Editing a minibinder against a PemK-like protein

The target is a PemK-like protein from Sphingomonadaceae: MKPASQAKPKSQQAASTGSSNDLPPRRGEVINYVYLFAAEQAGGRDEGVKERPVIVIAADGKGYIVLAVTTKGEINPSNTIKIPGDVGKAMGLPYPESSFVVVSEANSFDWMGFDVRARANGDYRFGMVTPGFFTKIVTEFLSRSGRSVNRR

The starting binder is: MDTKRQRKVLKKLLKMLKKIFPEDEVSVMYVKEGDFLIISLGDIQYFINKPNAKRLLNQLKADVKAGSKDRKLAKEMAKIADELLEAILES

In silico complex, binder last:
């Protein structure tokens, strides 16, 4: 049975009180997030369809900017970058050999938002992007868009 | 994109944006990893590096012109944005 859309682990919040686990994610960290694609928003949605891995490309106190990870990058190859398998493994992705970063758009949010979701293991973190690949995806996002609007 | 000249012009730009949009959050951040600036104005972020600087600063100027109630201040902001572009291209 799926939990409600707002469910979050109580023990994780209690364990993080007054410790380094209270620290928000850093640039390059991969987290579990209910991402809203521009096409979904244009179709009338104000919430993402499902949780997925996303990459933090900027973090500014409470403000976060994330790029989506998808397995369907071959549908829109001009909007995505294939994640090399070794990088996908370092990122902790469920499908490290078959994943892509969407570089044509971003979501932004304030930390502790409703869209960050715990994974089955109780943690909302997957892993880290390698520095070289991080630079590549940021460069592509900057060349293609360079502008983000808060989706929430 | 983190020269002394650029930081001075960014400070001027930030002060002007806060004056035009006093109810909006306004900030500037330099991100060493990837060598770019983030200018935040309310709900909009502009990610600026040397290759996209002309395009993104023109977008900022257009957004400010559309949202500002003070035409004189919007023109002053546009001059500061042009000064920032010059500082970026010279570096």

All structures and outcomes here come from computed predictions, not from measurements.

Problem. Each step is compared with the incumbent, the best design so far, beginning with the starting binder. Weaker or stronger in prediction: the binder with R55Y?

Solution. Weaker, as predicted. The edit trades a flexible, positive arginine in the binder's second helix for an aromatic tyrosine. Neither version can be placed reliably on the target, so contacts cannot explain the loss. Arg55 stays.

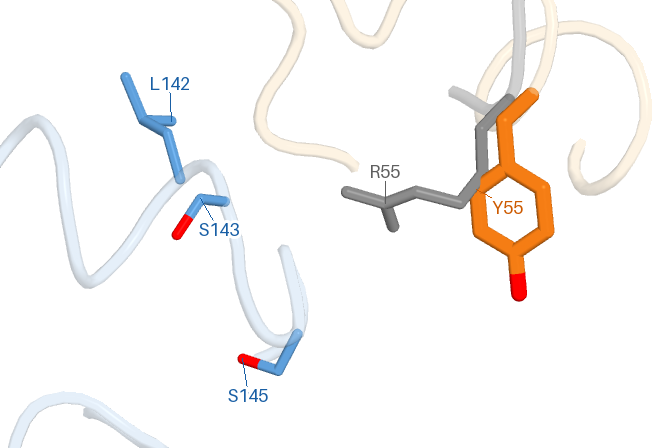
R55Y near target Leu142, Ser143 and Ser145, with the old side chain gray, the new one orange and the target's residues blue. Only one of the repeated predictions is pictured each time, with dashes for its possible hydrogen bonds; the text follows the consensus of the predictions, so the two can differ.

Problem. If R55H were made, would predicted binding suffer?

Solution. Yes, predicted binding would suffer. Histidine is shorter than arginine and mostly uncharged, but without a trustworthy model of the complex, neither difference can be blamed. The edit is dropped.

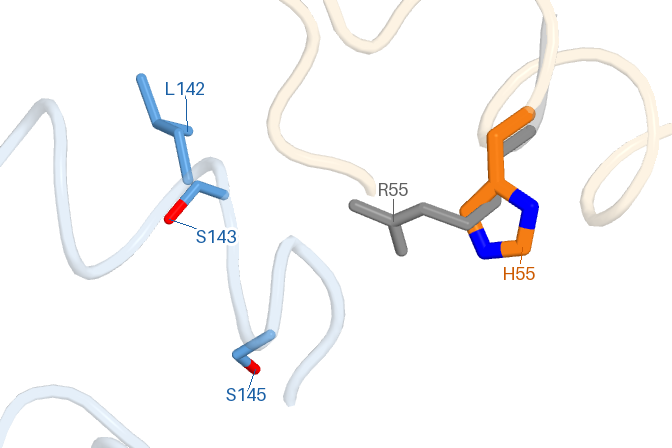
R55H with target Leu142, Ser143 and Ser145.

Problem. Relative to the incumbent, is the variant with L14I, I20L, L56I and Q59A modelled as a tighter or a looser binder?

Solution. Neither; predicted affinity is about the same. Leucine and isoleucine are interchanged at sites in the binder's first two helices, altering shape while preserving hydrophobicity, and binder Gln59 loses its amide. The binding arrangement remains uncertain, and the starting design stays.

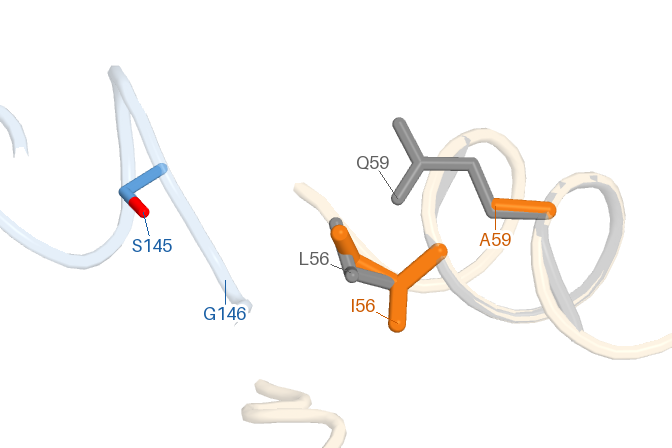
L56I and Q59A with target Ser145 and Gly146, the old binder superimposed on the new placement.

Problem. Predict the consequence of Q59N for target engagement.

Solution. Probably weaker engagement. This side chain in the binder's second helix keeps its amide but shortens by a carbon. There are still no dependable contacts to explain the result, and the edit is discarded.

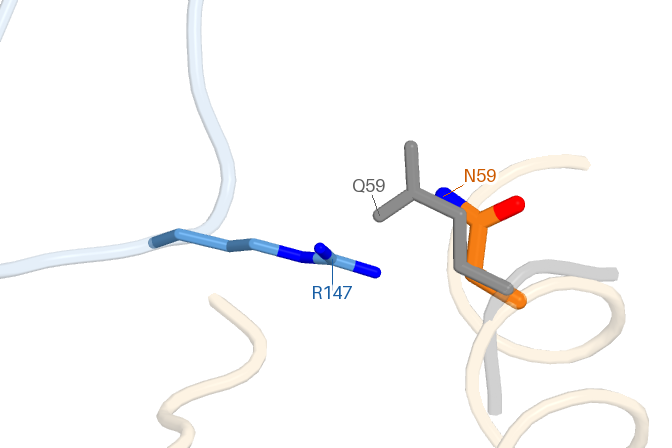
Q59N with target Arg147.

Problem. Does G34P weaken or strengthen the binder's predicted grip?

Solution. It greatly strengthens the predicted grip. The binder now takes a well-defined position, with Pro34 in its loop resting against Val138 on a target helix. Glycine leaves a backbone flexible, whereas proline restricts it and supplies a nonpolar ring, so both loop shape and packing plausibly contribute. This variant becomes the incumbent.

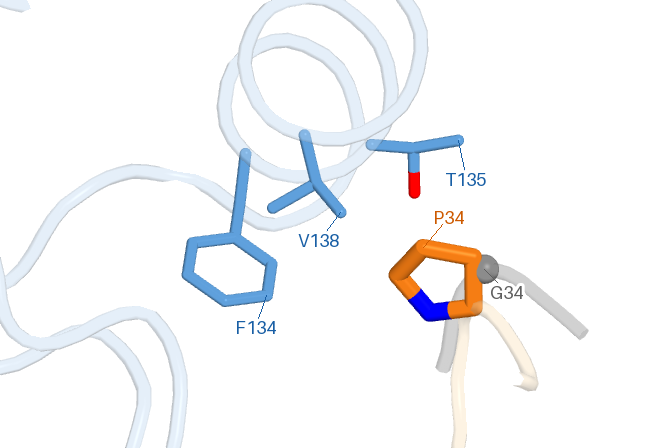
G34P with target Phe134, Thr135 and Val138.

Problem. If L56I went into the binder, would the modelled complex be more or less stable?

Solution. More stable, by prediction. In the binder's second helix, Leu56 only grazes target Gly146, and Ile56 only grazes target Ser145. Such faint contacts do not explain the gain, though the different branching might adjust how the helix sits. L56I, earlier part of a neutral group of edits, now joins G34P in the incumbent.

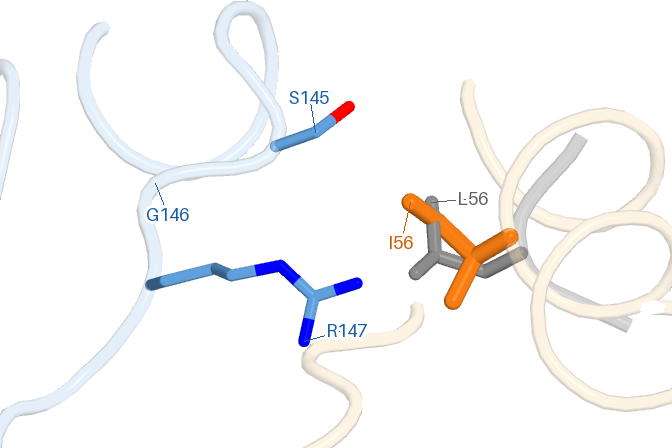
L56I with target Ser145, Gly146 and Arg147.

Problem. Weaker or stronger in prediction: the binder with V31P, K32R, P34G and F36I?

Solution. Predicted to be far weaker. In the incumbent, binder Val31 lies against target Ala58, and binder Lys32 has a backbone hydrogen bond with target Arg27. Binder Pro34 and Phe36 together cover target Phe134, Val138 and Leu142. The variant has no reliable placement at all. Restoring the glycine, putting proline into a strand and removing an aromatic ring could each hurt, but their shares cannot be separated. All are dropped.

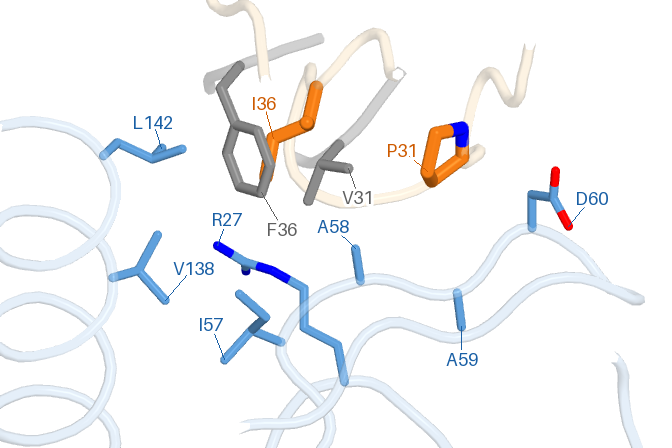
F36I and V31P with target residues including Arg27, Ala58, Val138 and Leu142.

Problem. If P34E were made, would predicted binding suffer?

Solution. Yes, predicted binding would suffer badly. Binder Glu34 still meets target Val138 and forms a salt bridge with target Arg27, but lacks proline's contact with target Phe134. Binder Met29 leaves target Ala58 and Ala59, and binder Lys32 loses its bond to Arg27. New contacts from binder Glu33, Asp43 and Ile44 do not compensate. With glycine and glutamate both faring poorly, proline's ring and backbone restraint seem worth more than a salt bridge. Pro34 stays.

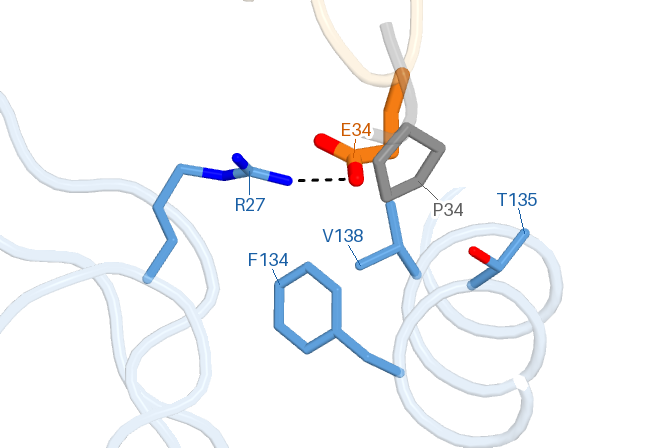
P34E with target Arg27, Phe134, Thr135 and Val138.

Problem. Relative to the incumbent, is the N49E variant modelled as a tighter or a looser binder?

Solution. Much looser, in the prediction. This binder loop residue lies against target Leu142 either way. Elsewhere, binder Phe47 gains contact with Leu142, while binder Ile38 loses target Ile65. A likely cost is putting a charge beside a hydrophobic side chain, where it has less access to water, although the altered packing may also matter. Asn49 is kept.

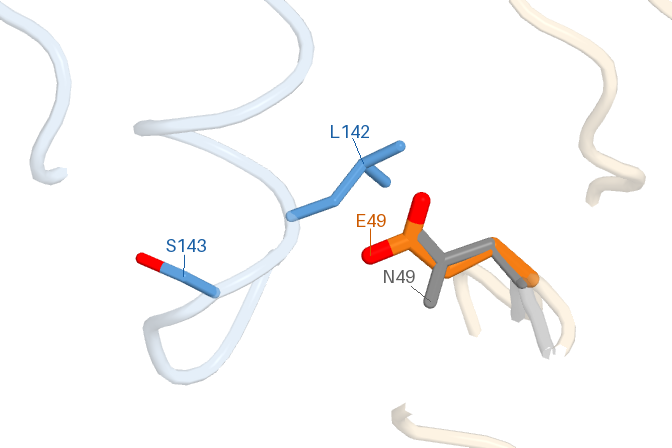
N49E with target Leu142 and Ser143.

Problem. Predict the consequence of R55F for target engagement.

Solution. Probably no real change in engagement. Binder Arg55 donates a hydrogen bond to the backbone of target Ser143, whereas Phe55 leans on target Ser145. The packing may offset the lost bond, or neither may contribute much. The incumbent keeps its arginine.

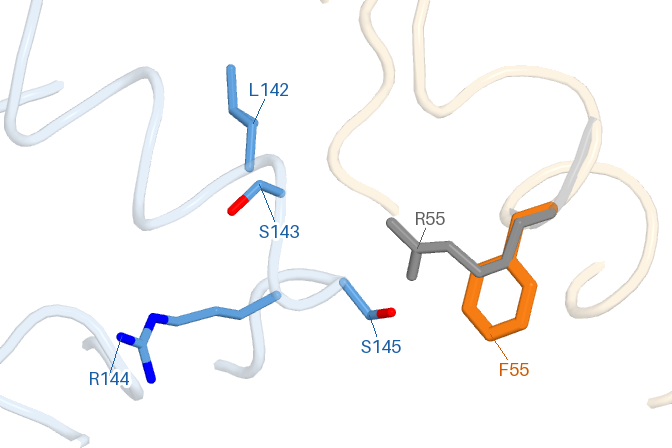
R55F with target Leu142, Ser143, Arg144 and Ser145.

Problem. Do I38Y, N49H, R55H and D63N together weaken or strengthen the predicted grip?

Solution. They weaken the predicted grip. Binder Tyr38 retains contact with target Ile65 and adds a hydrogen bond to target Ser108, and binder His49 still meets target Leu142. Binder His55 loses the bond to target Ser143, while binder position 63 has no lasting contact either way. The binder also shifts: its Gln45 gains a bond to the backbone of target Ser148, but its Asp43 and Asn52 lose theirs to target Asn150 and Leu142. The bulkier tyrosine might cause the shift, but no edit is isolated here. None is kept.

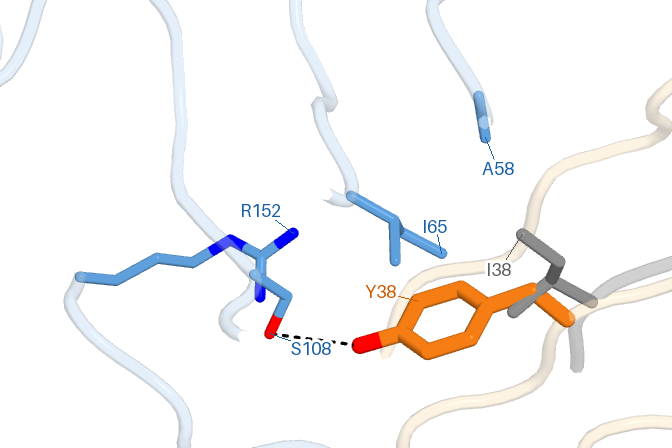
I38Y with target Ala58, Ile65, Ser108 and Arg152.

Problem. If Q45K, Q59N, A66K and L73K went into the binder, would the modelled complex be more or less stable?

Solution. More stable, as computed. On the binder's third strand, Gln45 hydrogen-bonds to target Ser108 and Ser148; Lys45 instead lies against target Ile65 and Ser108, a role that suits its long carbon chain. Binder Asp43 gains a backbone hydrogen bond with target Asn150. Binder Gln59 only brushes target Arg147 and Asn59 loses even that, while the helical binder positions 66 and 73 make no persistent contact before or after.

Q45K is the most direct interface change, but the credit belongs to the group, which enters the incumbent whole. That includes Q59N, which was unfavorable alone in the starting design.

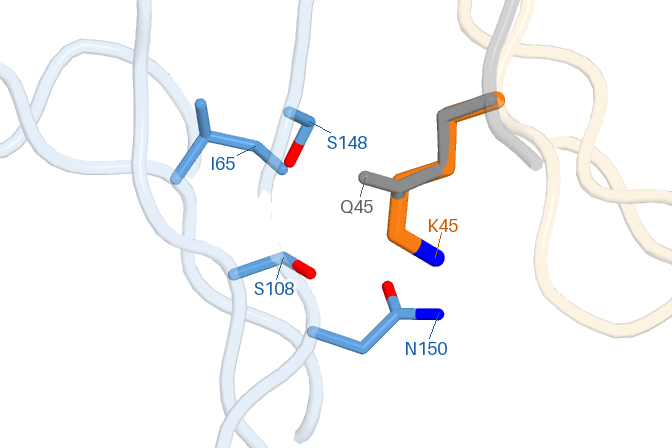
Q45K with target Ile65, Ser108, Ser148 and Asn150.

Problem. Weaker or stronger in prediction: the binder with M29E, E33D, I38F and N49Q?

Solution. Far weaker, by prediction. Met29, on the binder's first strand, stretches across target Ala58, Ala59, Asp60 and Gly63. Binder Glu33 has a backbone hydrogen bond with target Arg27, and binder Ile38 and Asn49 touch target Ile65 and Leu142, respectively. After the edits, no dependable arrangement remains. Glutamate may be unwelcome beside the target's alanines and Asp60, and phenylalanine may crowd Ile65, but neither is tested alone. The incumbent stands.

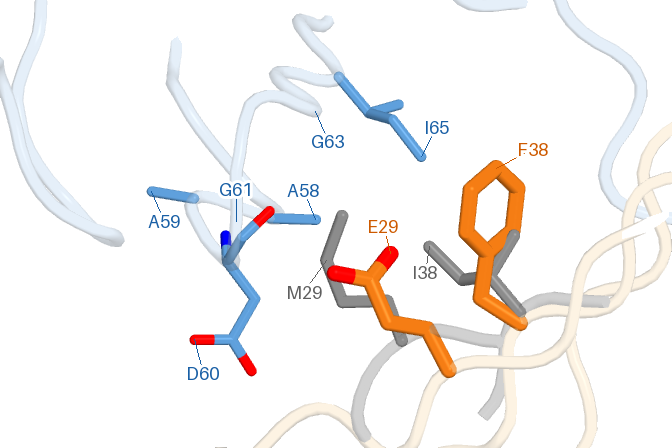
M29E and I38F with target Ala58, Ala59, Asp60, Gly61, Gly63 and Ile65.

Problem. If K32R, F36A, D43Y and N49L were made, would predicted binding suffer?

Solution. Yes, predicted binding would suffer severely. Beforehand, binder Lys32 and Asp43 have backbone hydrogen bonds with target Arg27 and Asn150, binder Phe36 covers target Val138 and Leu142, and binder Asn49 adjoins Leu142. Afterward, the binder's position is uncertain. Cutting Phe36 on the second strand down to alanine removes a broad hydrophobic surface and is a plausible cause, though the loop edits may contribute. All are rejected.

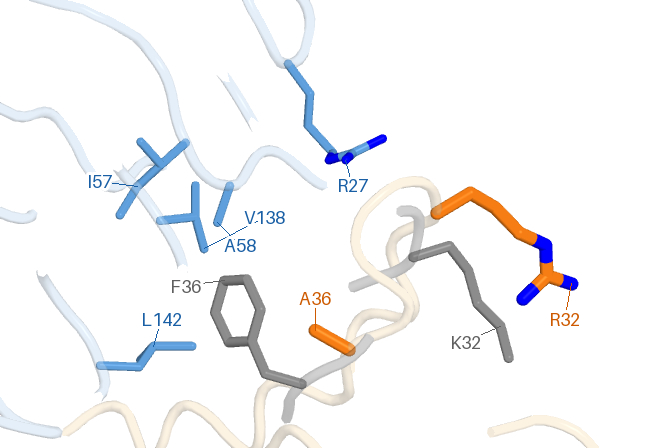
F36A and K32R with target Arg27, Ile57, Ala58, Val138 and Leu142.

Problem. Relative to the incumbent, is the D43E variant modelled as a tighter or a looser binder?

Solution. Neither; predicted affinity roughly matches the incumbent's. This binder loop residue keeps its negative charge and its backbone hydrogen bond with target Asn150, which probably explains why an extra carbon matters little. Asp43 stays.

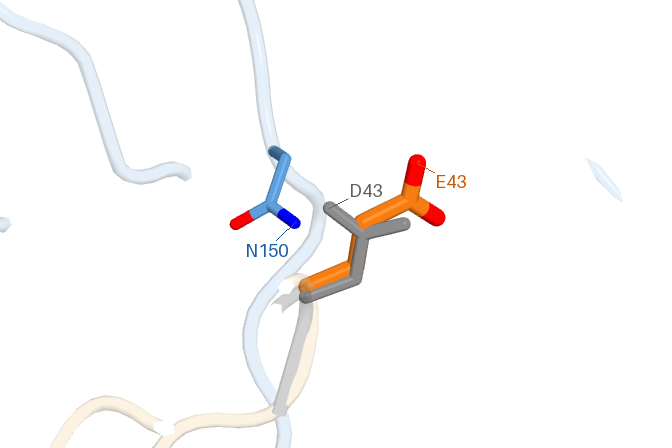
D43E with target Asn150.

The best design overall carries G34P, Q45K, L56I, Q59N, A66K and L73K, and is predicted to bind far better than the start: MDTKRQRKVLKKLLKMLKKIFPEDEVSVMYVKEPDFLIISLGDIKYFINKPNAKRILNNLKADVKKGSKDRKKAKEMAKIADELLEAILES

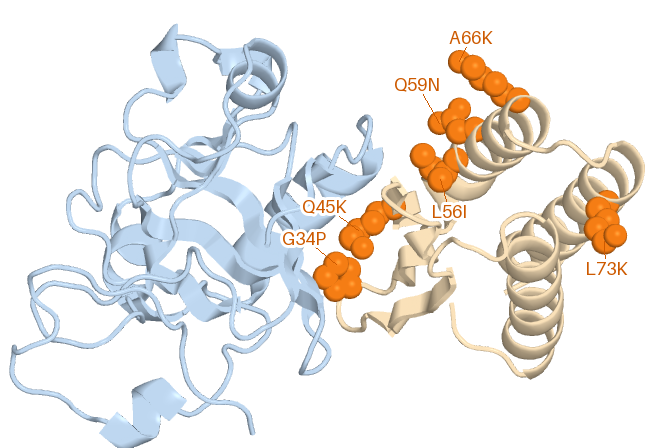
The whole final complex, with the target pale blue, the binder pale orange and side chains that differ from the start as orange spheres.

The predictions favor a binder that covers this target's hydrophobic helix face and nearby strands. The clearest preference is proline at binder position 34, against target Phe134, Thr135 and Val138. Aromatic binder residues extend the cover, Phe36 over target Val138 and Leu142, and Phe47 over target Ile65, Phe141, Gly146 and Ser148. Binder Met29 supplies a flexible nonpolar chain near target Ala58 and Ala59, while binder Ile38 and Lys45 meet target Ile65. Apart from the proline, these preferences rest on modelled contacts or grouped edits. Isoleucine is also favored over leucine at binder position 56, despite little contact.

Hydrogen bonds involving backbone atoms complete the modelled interface, linking binder Lys32 and Glu33 to target Arg27, binder Asp43 to target Asn150, and binder Asn52 and Arg55 to the target stretch from Leu142 to Arg144. There is some latitude here, since the binder tolerates Glu43 and Phe55. The predictions favor keeping the small, neutral Asn49 over glutamate and avoiding glycine or glutamate at binder position 34. More tentatively, they argue against a negative charge at binder position 29, proline at 31, a smaller side chain at 36 and an aromatic ring at 38.